# A nanobody on the helices of a DJ-1/PfpI protein

The surface this nanobody covers is a patch of helices and flanking loops on a DJ-1/PfpI domain-containing protein. It is rich in charged side chains, with aspartates and glutamates lying near lysines and arginines.

Target sequence: MSRTSTTKVLLFVGDWVEDYEAMIPTQGLQMLGIQVDVVGPDKKRGQLVLSCIHDFERGHIDGATDLAFANALGISAEKRHMQFQLPSERYGHAILITKDFDKVNIEDYDGIFCPGGRAPEFLQMDDQVIEWIQRHSKAGKPIGSICHGIQMLATAGVLRGKICTGHPCCKPQAVMSGATWEPTNLMDTVVDGHIITAAEWTGTPGLLAAFAKAIGGSWTFSADKKL

Starting nanobody: QVQLVESGGGLVQAGGSLRLSCAASGFTFSSYSMHWYRQAPGKEREWVAAIYARTGRKHYADSVKGRFTISRDNAKNTVYLQMNSLKPEDTAVYYCNVLILLSSGEWEDYWGQGTQVTVSA

Co-folded model of the target and the binder:
């Protein structure tokens, strides 16, 4: 690589980033010898953002919900799940910022990774983040996106003419930005050129394999354990 | 038609100052972030500074941080680079740059012709 001998990935985080989708890609890429710079607007190395564990339990909403209305309406617990499209949201890890945001030079990176959660709602409003995605994409360099991370790509306008996926609730935004939406099983990965996308964290293994391959690395692992 | 025209380059002694200008036309200047790049002899073009349109944030390469200041005047469609405490390693052709959404829906970057900055020891 003309810039460094070390493959580098820029990974965007913010408050309420999806815990699985920040932590697993970071460590999975690091396992491959890839440097992962974890950044967020206005953050410096050593600072933290609070992640969120999002669990779309399609039958379960707990807590202080007033059940009197549900009982009066004859709505069972199972049907109450069908009436609400609410995820659970719980604190996950405090995610460590590993690179000052104001020290990023986007041209130093071989890949961008966009986790989901709520963080994309705010990250897509940051014009530095958006232009870095645009310049990275214009250079033909790989972008990995999972879940709500697709919102950042849609806002950047890098999905025009691309086949992609993401969290189903993001389909309208992606399509309005010019994408063709690929409905997938949750574990599937969609690859279209340098744009590599998956629906949510169960798709992380396939997404990371495709993303790592796209950033130009070659990794060899022996499948034979009896050597 | 997008045009970027740099000016203000020249020969200066180490420790001196220069102010570069880039006059822009052919697009809605206030809607786009503006960048400076430089290319030293025998080296690849490198990013120097940016000023972002919506937030007004300024961002610098580590090699120039604290010495260079980027600014813009939207009324004059002009971006500036104030270069202080110049060093011989700052010798390069300086280019302004913008990334623009084309009517085709594709993004394209545009470059000026460049202006030479030479810093003598």

Every structure and binding effect here is computed rather than measured. Residues are numbered sequentially along each chain, not by an antibody scheme. Each mutant is built from, and compared with, the best design so far, called the working design.

## CDR3 beside the target's Gln134

In the binder's CDR3 loop, Val98 grazes the target's Arg135 and Trp107 rests against Gln134. Is Val98Gln/Trp107Asn predicted to strengthen or weaken binding? It is predicted to weaken it greatly, and no reliable binding pose emerges. Losing the broad tryptophan ring may matter, but either replacement could be responsible.

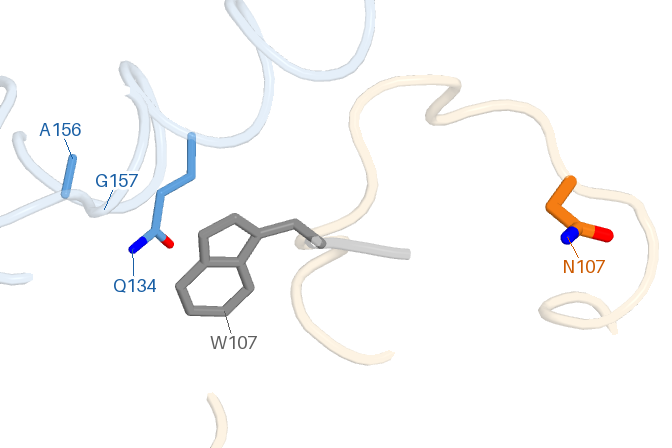
Trp107Asn, overlaid on the earlier pose near Gln134, Ala156 and Gly157, with the old side chain gray, the new one orange and target residues blue. These views use one predicted model apiece and draw its polar contacts as dashes; the description keeps to bonds found in a majority of the models.

## CDR2 around the target's Asp127

The binder's Tyr52 lies against the target's Asp127, Gln128 and Glu131 and hydrogen-bonds to Trp132. How does Tyr52Asp alter the interaction? The predicted interaction is sharply diminished, and the nanobody cannot be placed with confidence. A likely reason is that aspartate removes the ring while bringing negative charge to an acidic patch.

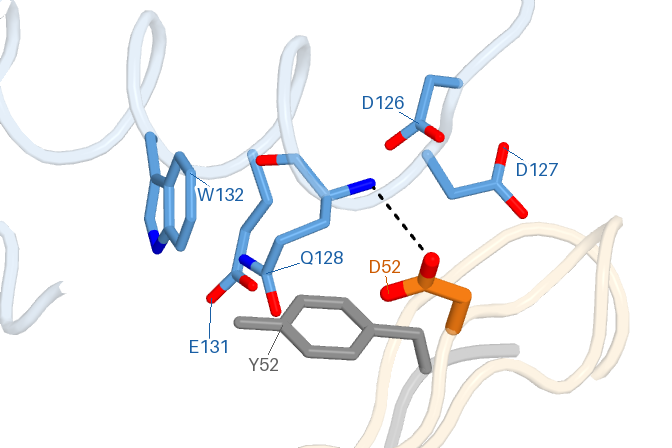
Tyr52Asp among the target's Asp127, Gln128, Glu131 and Trp132.

Nearby, the binder's Arg54 leans on the target's Asp127 and bonds to it through its own backbone, while Lys58 makes no lasting contact. What does Arg54Lys/Lys58Leu do for binding? It improves predicted binding, and this mutant becomes the working design.

Lys54 keeps the Asp127 contacts and adds a hydrogen bond to the target's Met125 backbone; Leu58 still has no steady partner. Elsewhere in the binder, the Ala53 backbone now bonds to Asp127 and Arg57 meets Phe101, while Ser33 loses its bond to Glu131 and Tyr37 its packing against Glu107. The loop may sit more snugly, though neither replacement can take sole credit.

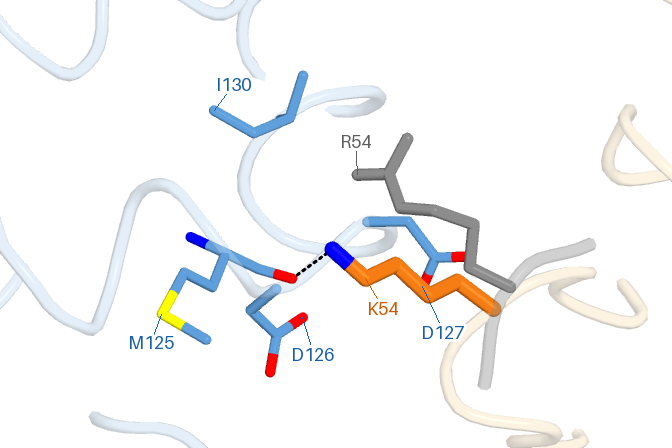
Arg54Lys beside the target's Met125, Asp126, Asp127 and Ile130.

Tyr52His/Ala53Thr changes both the tyrosine that reaches the target's Trp132 and the alanine newly bonded to Asp127. Does it reduce binding? Yes, predicted binding falls steeply, with no dependable pose. A shorter ring or crowding by threonine could be the cause.

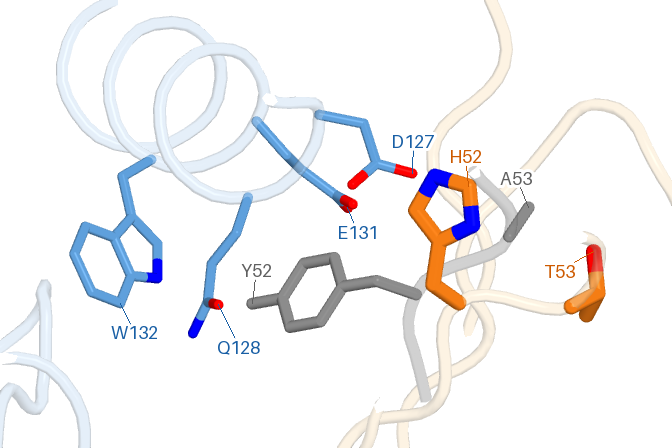
Tyr52His/Ala53Thr, overlaid on the earlier pose by the target's Asp127, Gln128, Glu131 and Trp132.

Ala53 holds the target's Asp127 through its backbone, which glycine also offers. Is Ala53Gly predicted to strengthen or weaken binding? It is predicted to weaken it severely. Gly53 only brushes Asp127, and the binder loses its Lys54 bond to Met125 and its Arg57 contact with Phe101, although Ser33 regains Glu131 and Arg57 settles against Gln128. Glycine's flexibility probably loosens the loop.

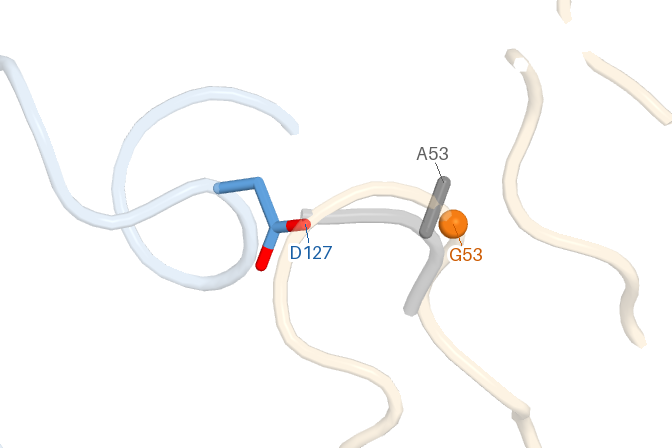
Ala53Gly next to the target's Asp127.

## CDR3 against the target's Arg135 and Lys138

The binder's Leu99 nestles against the target's Arg135 and Lys138. How does Leu99Phe alter the interaction? The computed interaction is diminished. Phenylalanine keeps both partners and also touches Gln134, so the contacts do not explain the decline.

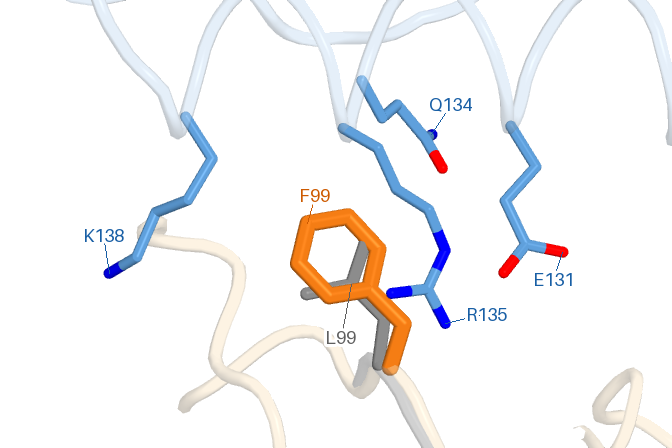
Leu99Phe with the target's Glu131, Gln134, Arg135 and Lys138.

## CDR2 on the acidic patch

The binder's Thr55 touches the target's Asp126 and Asp127, hydrogen-bonding to the latter through both backbone and side chain. What does Thr55Val do for binding? It improves it in the prediction, and joins the working design. Val55 keeps only the backbone bond and the packing against Asp126. Lost contacts hardly explain a gain, but valine is nearly the same shape as threonine and may avoid the cost of stripping water from a hydroxyl.

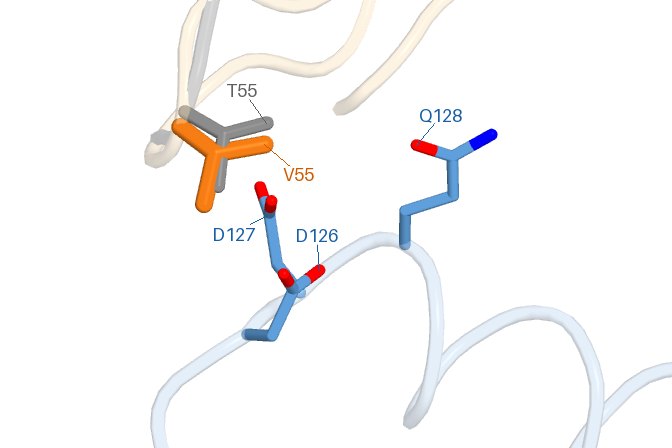
Thr55Val beside the target's Asp126, Asp127 and Gln128.

Tyr52 still spans the target's Asp127, Gln128, Glu131 and Trp132. Does Tyr52Asn reduce binding? Yes, modelled binding drops heavily and the pose becomes uncertain. Asparagine is neutral, which suggests that charge repulsion was not aspartate's only problem.

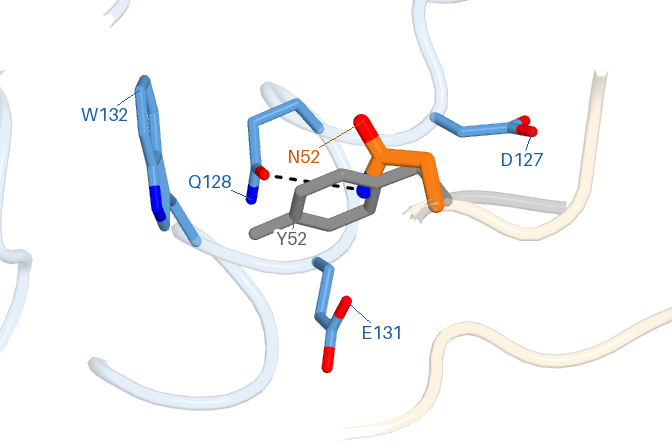
Tyr52Asn facing the target's Asp127, Gln128, Glu131 and Trp132.

Two of that tyrosine's target partners, Asp127 and Glu131, are acidic, and lysine is positive. Is Tyr52Lys predicted to strengthen or weaken binding? It is predicted to weaken it markedly, leaving no trustworthy pose. Opposite charge apparently cannot stand in for a flat ring and its hydroxyl.

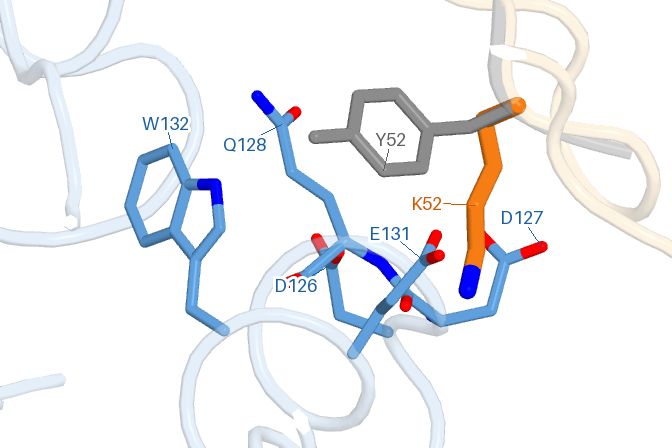
Tyr52Lys, overlaid on the earlier pose near the target's Asp126, Asp127, Glu131 and Trp132.

Histidine offers an aromatic ring where Tyr52 covers the target's Gln128 and bonds to Trp132. How does Tyr52His alone alter the interaction? The predicted interaction is greatly diminished, again without a convincing pose. Histidine is thus poorly tolerated even with Ala53 intact, perhaps because it lacks tyrosine's reach.

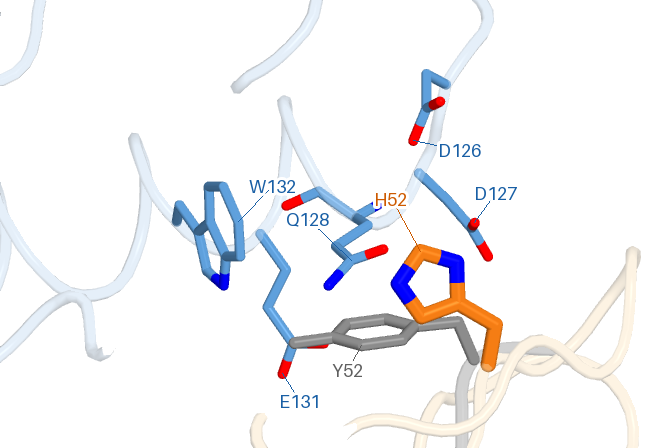
Tyr52His, overlaid on the earlier pose near the target's Asp127, Gln128, Glu131 and Trp132.

## Across CDR2 and CDR3

The binder's Arg57 forms salt bridges with the target's Asp42 and Asp126, hydrogen-bonds to Gln128 and lies against Phe101. In CDR3, Glu108 just skims the target's Lys138. What does Arg57Lys/Glu108Gln do for binding? It badly impairs predicted binding, and no clear pose results. Lysine keeps the charge but probably cannot engage as many partners as arginine's broad guanidinium group. Glu108Gln may also contribute.

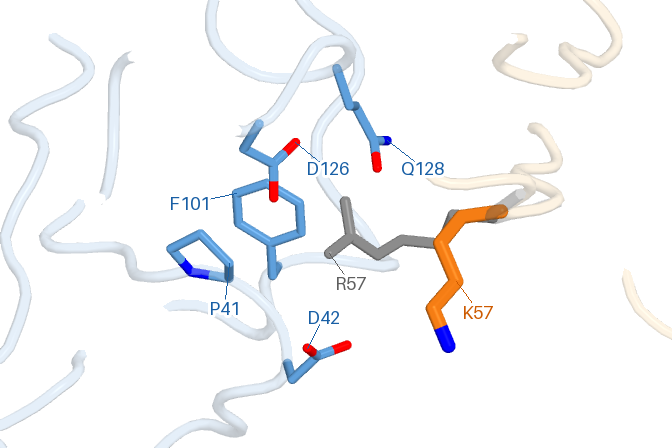
Arg57Lys, overlaid on the earlier pose among the target's Asp42, Phe101, Asp126 and Gln128.

In the working design, Trp107 rests on the target's Gln134, bonds to the Ala156 backbone and uses its own backbone to hold Lys138. Does Trp107Leu reduce binding? No, predicted binding increases, and the replacement is kept. Leu107 retains the Gln134 and Lys138 contacts while giving up Ala156. A smaller hydrophobic side chain seems sufficient, though the contacts do not show why it is preferred.

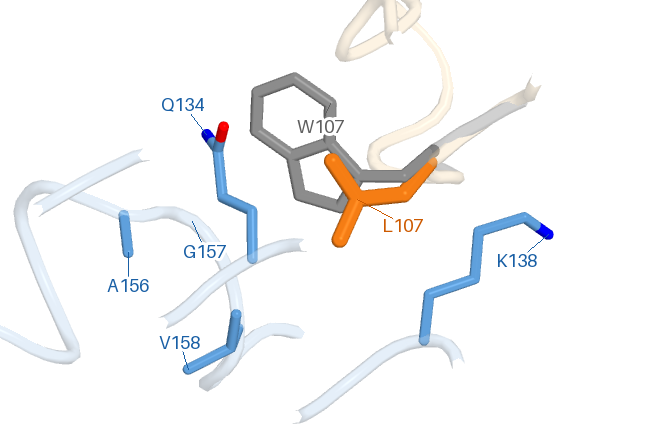
Trp107Leu beside the target's Gln134, Lys138 and Ala156.

The binder's Gly105 lightly touches the target's Gly157 and Arg160, while Tyr52 keeps its place by Glu131 and Trp132. Is Tyr52Lys/Gly105His predicted to strengthen or weaken binding? It is predicted to weaken it drastically, with no reliable pose. Tyr52Lys was already damaging alone, so this says little about Gly105His.

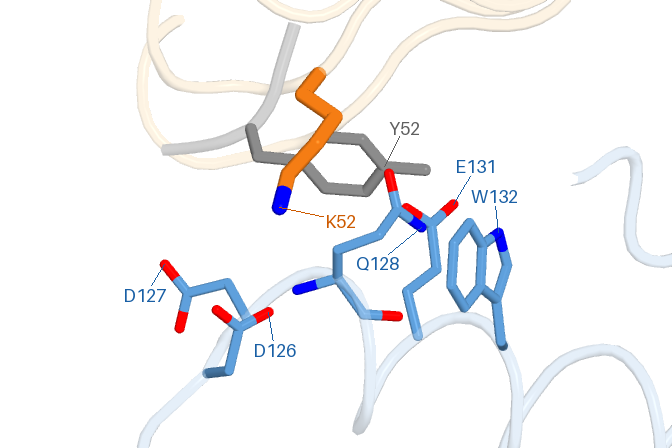
Tyr52Lys with the target's Asp126, Asp127, Gln128, Glu131 and Trp132.

The binder's Asn97 hydrogen-bonds to the target's Arg135, and Leu107 contacts Gln134 and Lys138. How does Asn97Asp/Leu107Asp alter the interaction? The modelled interaction is diminished. Asp97 makes a salt bridge with Arg135, while Asp107 keeps the backbone bond to Lys138 but no longer covers Gln134. That lost packing, or the cost of partly burying new charges, may outweigh the bridge.

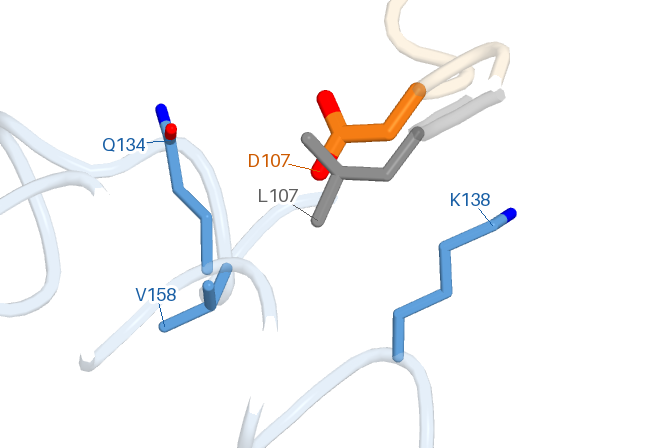
Leu107Asp near the target's Gln134, Lys138 and Val158.

The binder's Val55 sits against the target's Asp126 with its backbone bonded to Asp127, and Leu99 now lies along Gln134, Arg135 and Lys138. What does Val55Ile/Leu99Ile do for binding? It strongly impairs predicted binding. Ile55 keeps the backbone bond but shifts its packing to Asp127, and Ile99 trades Lys138 for Glu131. The binder's Asp109 also loses a salt bridge with the target's Arg135. Extra bulk at 55 or altered branching at 99 may disturb the fit, but their effects cannot be separated.

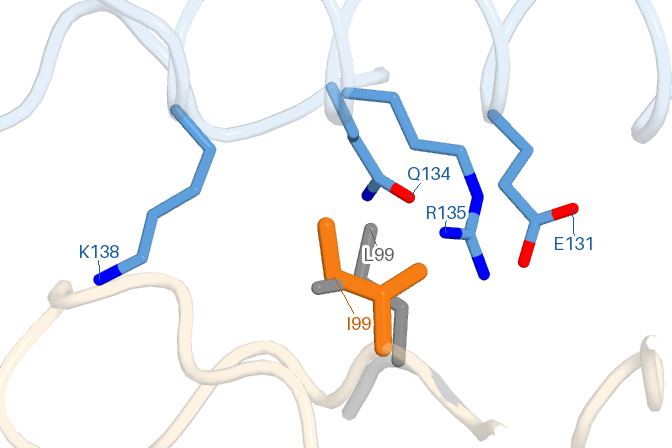
Leu99Ile with the target's Glu131, Gln134, Arg135 and Lys138.

## The whole interface

The best design overall carries Arg54Lys/Thr55Val/Lys58Leu/Trp107Leu. It is predicted to bind far better than the starting nanobody, and its interface is modelled with confidence.

Final sequence: QVQLVESGGGLVQAGGSLRLSCAASGFTFSSYSMHWYRQAPGKEREWVAAIYAKVGRLHYADSVKGRFTISRDNAKNTVYLQMNSLKPEDTAVYYCNVLILLSSGELEDYWGQGTQVTVSA

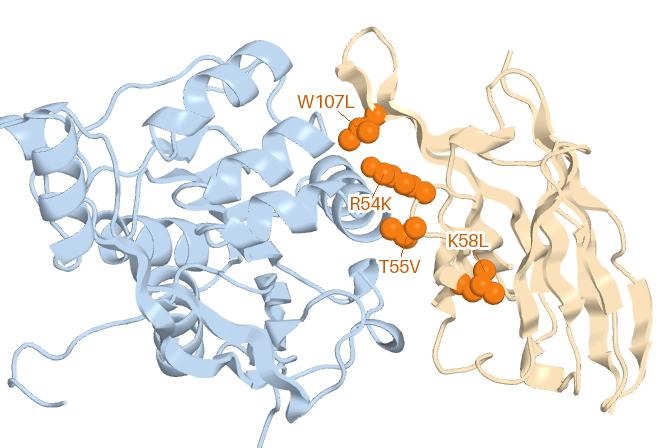
The final complex, with the target pale blue, the binder pale orange and side chains that differ from the start as orange spheres.

On the target's acidic patch, the predictions favor a CDR2 whose backbone at positions 53 to 55 hydrogen-bonds to Asp127. The clearest preference is tyrosine at binder position 52, with its ring against the helix and its hydrogen bond to the target's Trp132. Around it, the favored loop has alanine at 53, a compact valine at 55 and arginine at 57 bridging the target's Asp42 and Asp126. The binder's Lys54 and Leu58 are supported only as a pair.

Along the target's Gln134, Arg135 and Lys138, the predictions favor medium-sized hydrophobic side chains, with leucine at binder positions 99 and 107, while the binder's Asn97 and Asp109 engage Arg135. The binder's His35, Tyr37, Trp47, His59 and Lys65 also make contacts, but their preferences are untested.

The predictions argue against aspartate, asparagine, histidine or lysine at 52, glycine at 53 and phenylalanine at 99. They also suggest caution with conservative-looking replacements and with charges added simply to match the target, since shape appears to count for a great deal even on this charged surface.